# Shaping a nanobody against a succinate dehydrogenase/fumarate reductase domain

Our target is a protein from a Deltaproteobacteria bacterium that contains a succinate dehydrogenase/fumarate reductase N-terminal domain. The site is mostly strands, with a little helix and loop.

Here is the target, possibly one domain of the full protein: MFMIVEVFRYDPDAGKEPYYERYTVHVPALPITVKELLETIAKNYDPSISFFQHSCCNHATCKRCYVKVGGKAVLACNTLVESKDQIRIDPVSHDNVVKDLVVKDL

Here is the starting nanobody: QVQLQESGGGLVQAGGSLRLSCAAAGRTDAINVMGWFRQAPGKEREFVGTMDLRQDKIYYADSVKGRFIISRDNAKNTVYLQMNSLKPEDTAVYYCAAVIIDERTLPIDEYWGQGTQVTVSS

Co-folded model of the target and the binder:
Amino acid sequence: MFMIVEVFRYDPDAGKEPYYERYTVHVPALPITVKELLETIAKNYDPSISFFQHSCCNHATCKRCYVKVGGKAVLACNTLVESKDQIRIDPVSHDNVVKDLVVKDL
Amino acid sequence: QVQLQESGGGLVQAGGSLRLSCAAAGRTDAINVMGWFRQAPGKEREFVGTMDLRQDKIYYADSVKGRFIISRDNAKNTVYLQMNSLKPEDTAVYYCAAVIIDERTLPIDEYWGQGTQVTVSS
Repeated sequence: MFMIVEVFRYDPDAGKEPYYERYTVHVPALPITVKELLETIAKNYDPSISFFQHSCCNHATCKRCYVKVGGKAVLACNTLVESKDQIRIDPVSHDNVVKDLVVKDL
Repeated sequence: QVQLQESGGGLVQAGGSLRLSCAAAGRTDAINVMGWFRQAPGKEREFVGTMDLRQDKIYYADSVKGRFIISRDNAKNTVYLQMNSLKPEDTAVYYCAAVIIDERTLPIDEYWGQGTQVTVSS
């Protein structure tokens, strides 16, 4: 099944303005975690997206998998996407972006 | 409504080439994305590649990059999958998919063809 995913893209070292990249993503089934969705995009669409470098603690004790989905901060490894509605994924803070969805630890 | 018909499948030797076609009918002017998927026996359906017809972007699975080429004709009702340097691992039923995006009537609509068999012998 297909869904529309918009992902924040920004490399502060590259001298470009931030933007959103829109993907019409095929997923085998719903629900999936936000992390699994990002992994699918990186595998099949755009491997240049930076997010967690495919790691997180799975114990909600690190901030590596925090993102915003629809403006709400969530743990990507533990948050389900249950419908094929359009979603937007942002870094948890736009002020501390290292690249794309990766932010500095605070 | 969109109807999709794949054609061009068959038997080919390893290292050979094959070209698949997907003809679309119905609401073809509303199609935003067309793409190719495949399913080998006992496996889940696998992404091969998609073309975003509005953004002119083409995406490929890593396993086919550099070997497979998605294109469309000027009539925009047919997309193609040119398969080069075929391997036995490419053996599968190949499906065409089309996606209609009407932002006022979400969720999006998706349509699938019946599939065409590709067999690559070693």

Every structure and every verdict on binding comes from computation, with nothing measured. Numbering runs sequentially along each chain, without an antibody scheme.

At the start, the nanobody's CDR3 loop covers target M1 through I4, and CDR2 reaches target E21 and Y45. We make each design by replacing binder residues in the best one so far, which we call the template.

## CDR3 and the target strands

We begin with I58->L + I101->E. I58, in CDR2, has no lasting contact, while I101, in CDR3, rests on target I4. The design comes out ahead in the prediction and becomes the template. E101 keeps target I4 and takes over a salt bridge to target R22 from binder E103, while binder V99 gains target T24. The new charge pair may help, but its effect cannot be separated from that of L58.

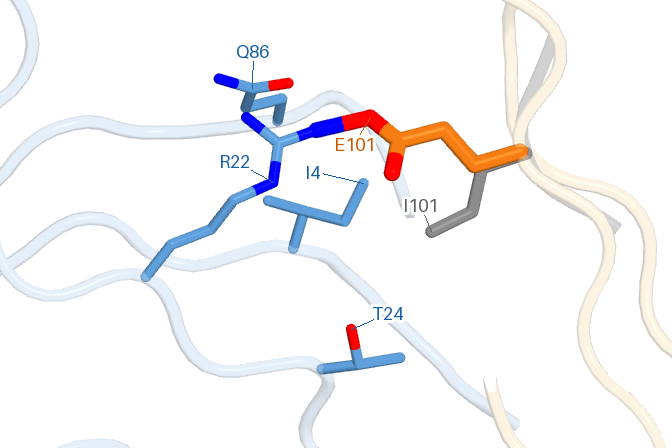
I101->E near target I4, R22 and T24, with the old side chain gray, the new one orange and target residues blue. The close-ups each come from a single predicted structure, whose polar contacts are dashed; only those that persist from model to model count as bonds in the text.

Next is Q55->K + I108->R + E110->W. Q55, in CDR2, grazes target R22. In CDR3, I108 lies across target F2, M3 and I4, while E110 touches target M1 and F2, hydrogen-bonds to that F2 backbone and pairs with target K84. This is a far poorer predicted binder, with no reliable placement. Plausibly, arginine brings charge to a greasy patch, and tryptophan cannot supply glutamate's polar bonds.

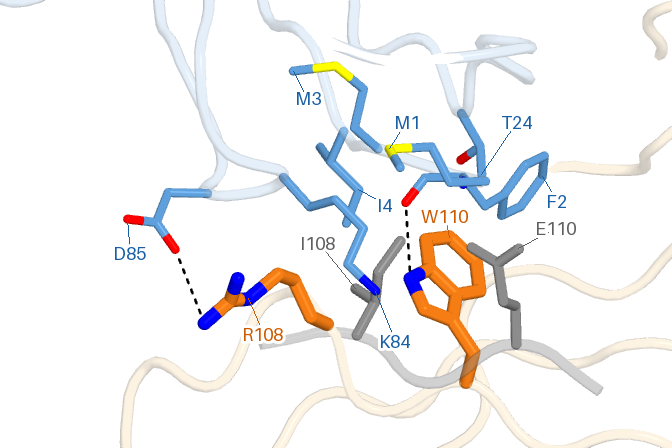
E110->W + I108->R beside target M1 through I4 and K84.

## CDR2 and CDR3 across the site

In K57->R + L106->E, the CDR2 lysine forms a salt bridge with target E21, and the CDR3 leucine has no regular partner. The pair is predicted to be tolerated, without gain, so the template stays. R57 keeps the bridge, as its charge would suggest, and E106 finds no steady contact.

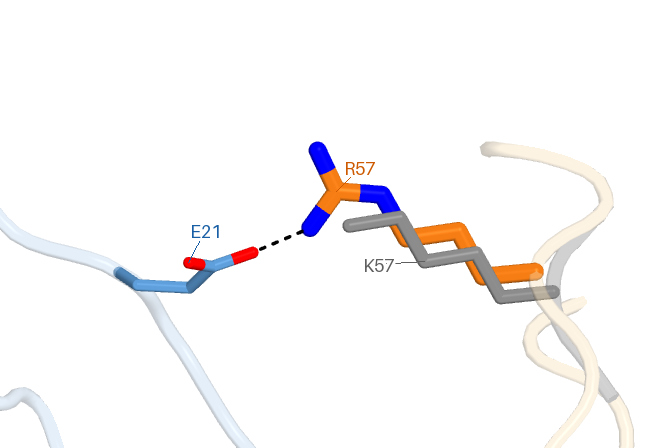
K57->R opposite target E21.

Now take V33->T + K57->R + E110->F. V33, in CDR1, sits against target T24, K57 pairs with target E21, and E110 holds target M1, F2 and K84. The modelled interaction gets much weaker, leaving no trustworthy pose. Since R57 has been tolerated, suspicion falls on the other two, particularly phenylalanine, which offers neither charge nor a hydrogen-bond acceptor.

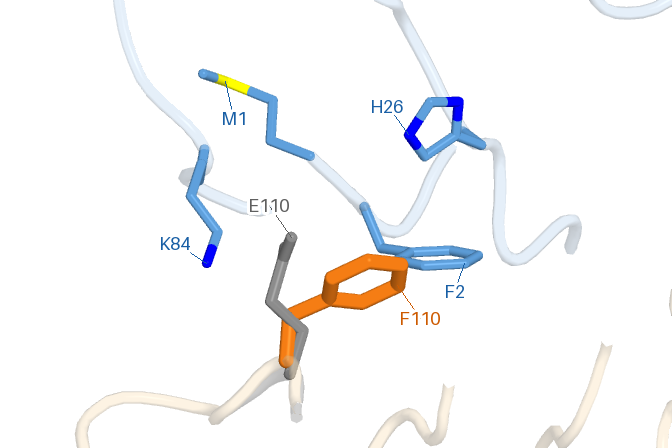
E110->F laid onto the template's pose, near target M1, F2 and K84.

With K57->L + Y59->H + E101->Q, we change the partners of target E21, Y45, and I4 and R22, respectively. The combination is computed to be strongly unfavorable. H59, in CDR2, still meets target Y45 and adds a hydrogen bond to its backbone. However, L57 loses its partner, and Q101 has only a hydrogen bond to target R22. Losing two salt bridges may contribute.

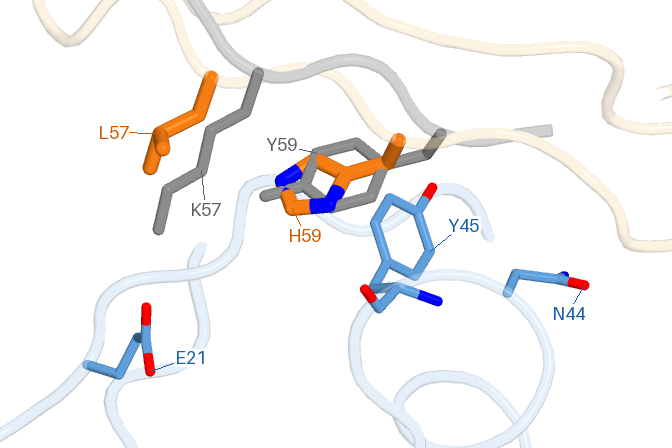
Y59->H + K57->L with target E21, N44 and Y45.

What about Y59->M + E110->M? The tyrosine leans on target Y45, and the glutamate links the target's F2 backbone and K84. This design falls far behind in the prediction, and its position is uncertain. Methionine has neither a ring nor a carboxylate, so either replacement could be responsible.

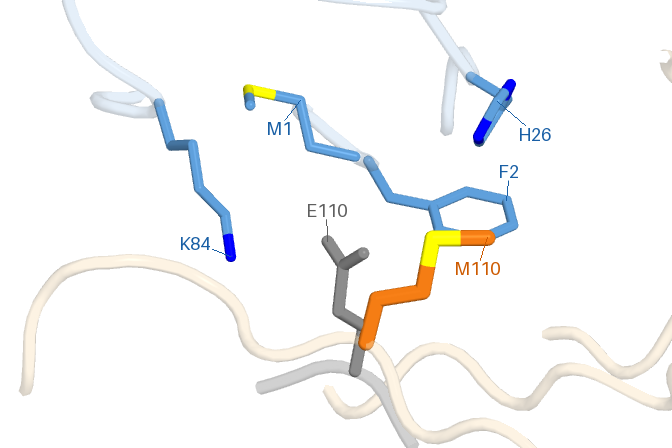
E110->M overlaid on the template's pose, beside target M1, F2 and K84.

Consider L53->I + E101->I + L106->E. Neither L53, in CDR2, nor L106 has a steady contact, while E101 engages target I4 and R22. We get a better predicted binder, and all three replacements enter the template. The restored I101 touches target I4 without a salt bridge, and the other two remain unengaged. These contacts do not explain the gain. Since both directions at position 101 accompany improvements, we cannot call either residue superior.

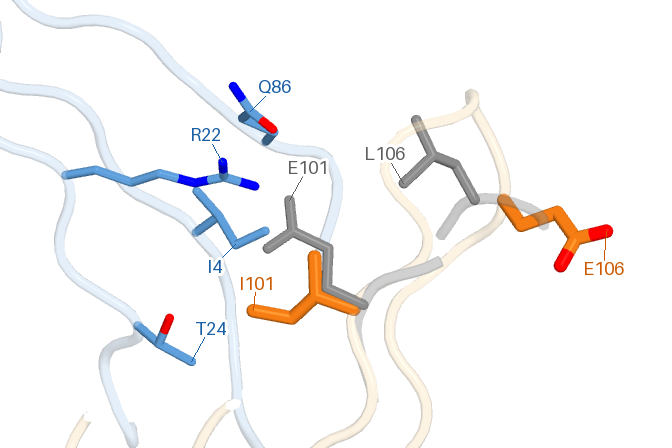
E101->I + L106->E with target I4, R22 and T24.

## The interface rim and the target helix

In K57->R + E103->R, K57 pairs with target E21, while E103, in CDR3, now lacks a steady partner. The prediction hardly moves, and we keep the template. R57 preserves the bridge and R103 engages nothing, which probably explains why reversing its charge matters so little.

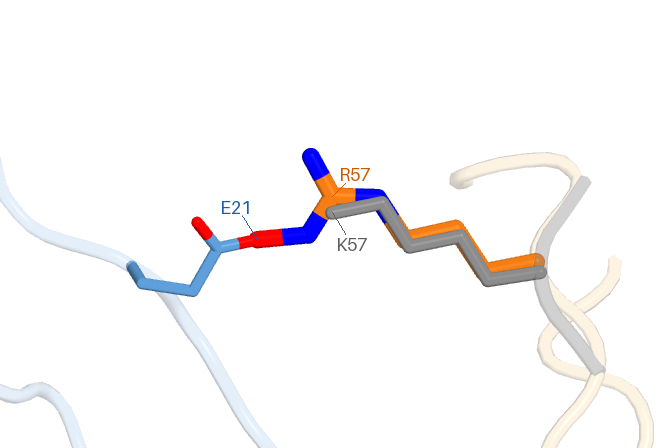
K57->R beside target E21.

E103->R + D109->S changes two CDR3 acids, neither in sustained contact with the target. The design comes out level in the prediction and is not adopted. Neither new side chain finds a partner, suggesting that these charges contribute little to the interface.

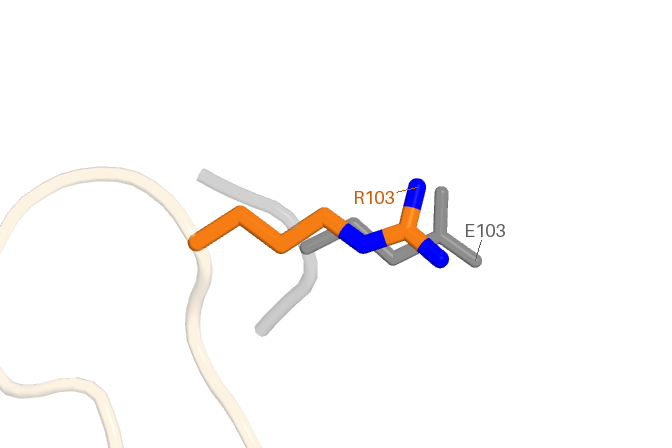
E103->R, with no target residue near enough to draw.

Then comes Y59->E + I101->L, at residues resting on target Y45 and I4, respectively. It is predicted to be severely damaging, and no dependable complex emerges. Exchanging an aromatic ring for an acid seems the likelier cause, although leucine's different branching could also matter.

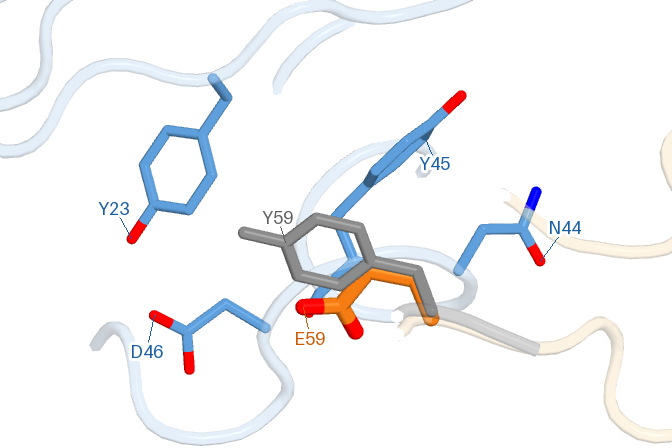
Y59->E near target Y23, N44, Y45 and D46.

For P107->E + D109->S, both original CDR3 residues lack stable contacts. The modelled interaction is about as strong as before, so the template stands. The new residues make no steady contacts either, but neighboring binder E106 gains a salt bridge to target R22. An extra charge pair need not improve the prediction.

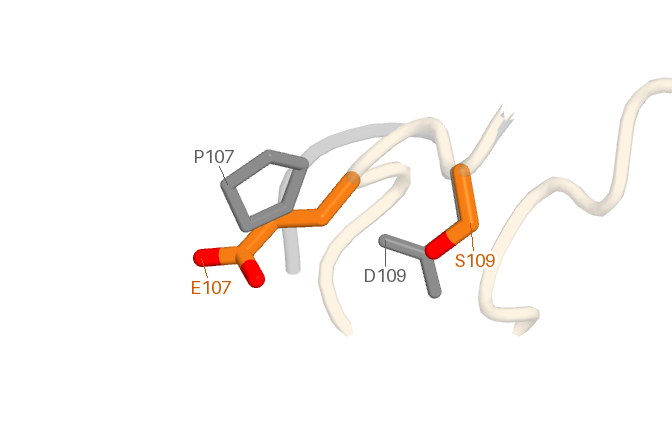
P107->E + D109->S, with no target residue within drawing range.

We turn to M34->P + K57->R + E103->R. M34 lies in CDR1, and of the three only K57 has a regular partner, target E21. This design comes out behind in the prediction, though the bridge survives and the others stay unengaged. The two arginines alone are neutral on this template, which points to proline. It may strain the nanobody's backbone or remove an internal hydrogen bond.

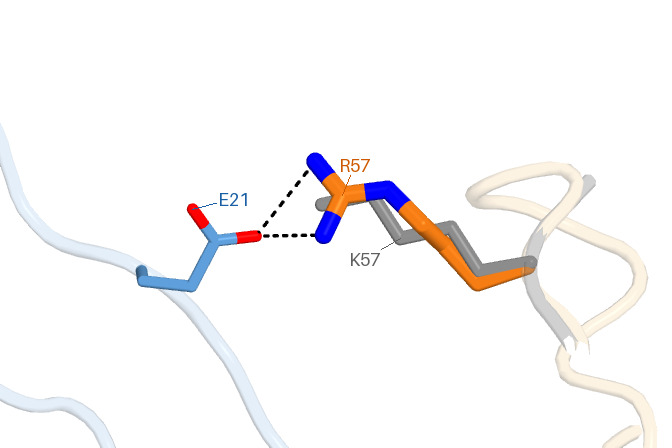
K57->R shown with target E21.

M34->V + E103->R + D109->T involves three residues with no lasting hold on the target. The set is computed to be neutral and is not carried forward. None of the three gains a contact. Valine suits strand geometry and retains a backbone NH, so it may preserve structure that proline disturbs.

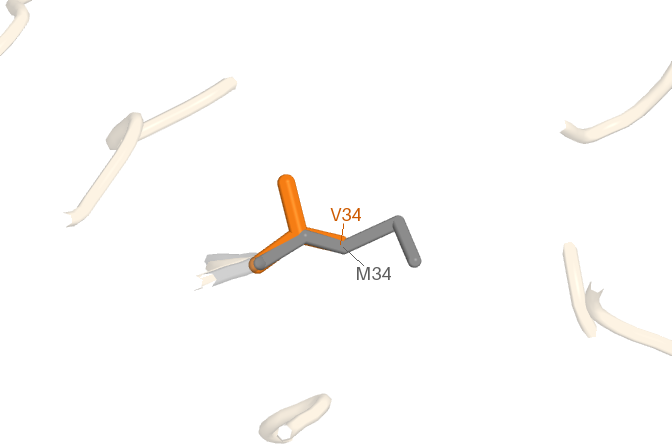
M34->V, with no target residue close enough to show.

## Around target Y45 and F2

In D52->I + Y59->N, both in CDR2, the aspartate brushes target T24 and the tyrosine lies against target Y45. The result is a much poorer predicted binder with no settled orientation. Asparagine probably offers too little packing surface, though I52 may share the blame.

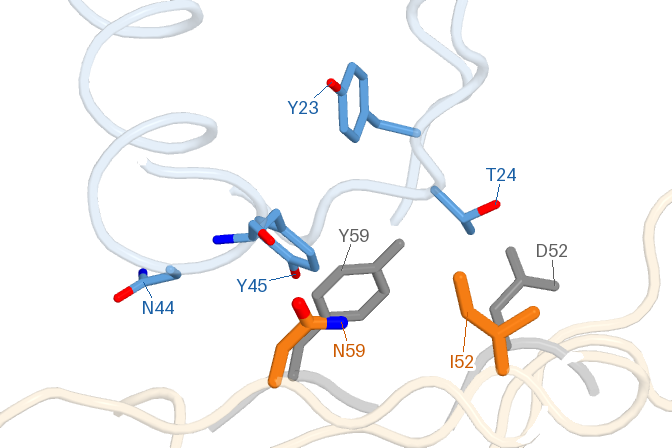
Y59->N + D52->I near target T24, N44 and Y45.

I108->F + E110->M alters the two residues that together span target M1 through I4 and reach K84. The modelled interaction weakens sharply, and we have no reliable contacts to inspect. Phenylalanine may crowd the strand, while methionine cannot reproduce the hydrogen bond and salt bridge.

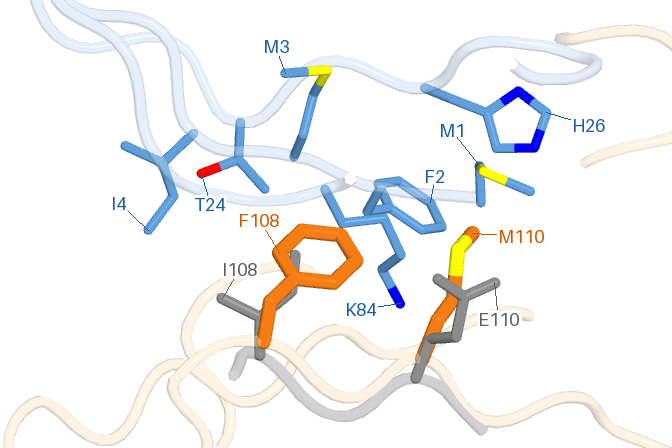
I108->F + E110->M laid onto the template's pose, along target M1 through I4 and K84.

With Y59->D + V99->I, we change the partner of target Y45 and a CDR3 valine touching target F2. This is computed to be highly unfavorable, with no convincing arrangement of the chains. Loss of the tyrosine is again a suspect, but isoleucine's extra carbon might also fit poorly.

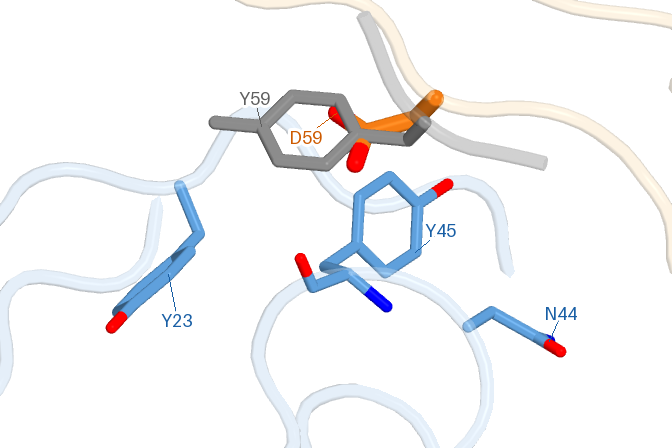
Y59->D beside target Y23, N44 and Y45.

Now look at V33->K + A97->G + I108->P. V33 meets target T24, A97 in CDR3 meets target F2, and I108 covers target F2 through I4. The design lands well behind in the prediction and cannot be placed with confidence. Added charge, a lost methyl group and a constrained backbone are all possible causes of this large drop.

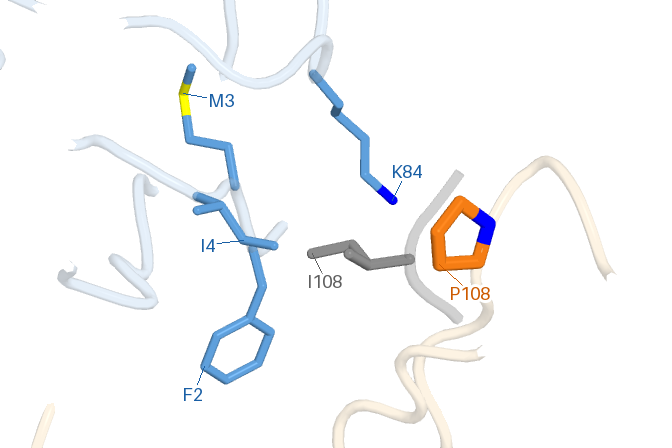
I108->P overlaid on the template's pose, near target F2, M3 and I4.

In T50->R + Y59->W + I108->L, T50 in CDR2 skims target Y45, Y59 rests against it, and I108 lies on the target's first strand. The combination is predicted to be very damaging, and its geometry is unresolved. Arginine and tryptophan may overcrowd the helix contact, so we cannot tell whether L108 alone would be tolerated.

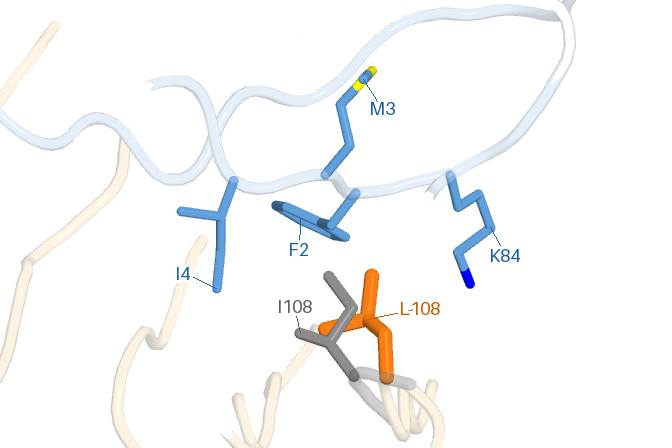
I108->L placed on the template's pose, beside target F2, M3 and I4.

## What this surface wants

The best design overall carries L53->I + I58->L + L106->E relative to the start: QVQLQESGGGLVQAGGSLRLSCAAAGRTDAINVMGWFRQAPGKEREFVGTMDIRQDKLYYADSVKGRFIISRDNAKNTVYLQMNSLKPEDTAVYYCAAVIIDERTEPIDEYWGQGTQVTVSS

It is a better predicted binder than the starting nanobody, with a moderately confident interface. None of its three replacements has a steady target contact, so any benefit may be indirect. Binder Q55 hydrogen-bonds to the backbone of target R22, while binder R54 brings a like charge close to that arginine.

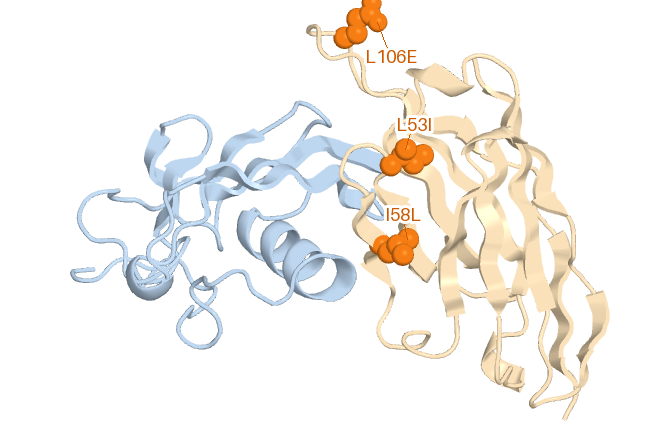
The whole final complex, with the target pale blue, the binder pale orange and side chains that differ from the start as orange spheres.

The predictions favor a hydrophobic cover for the target's first strand, made of binder A97, V99, I108 and I101, although glutamate also serves at 101. They favor binder E110 against the target's F2 backbone and K84, Y59 against target Y45, and lysine or arginine at 57 opposite target E21. Binder V33 covers target T24. The framework supplies F37 and W112 against target F2 and H26, and F47 against target N44 and Y45, though these are never varied.

The predictions allow charge changes at binder 103, 106, 107 and 109, but argue against proline at 34. Above all, they favor keeping Y59, I108 and E110: every design that alters one is a far poorer predicted binder, although each also carries other replacements.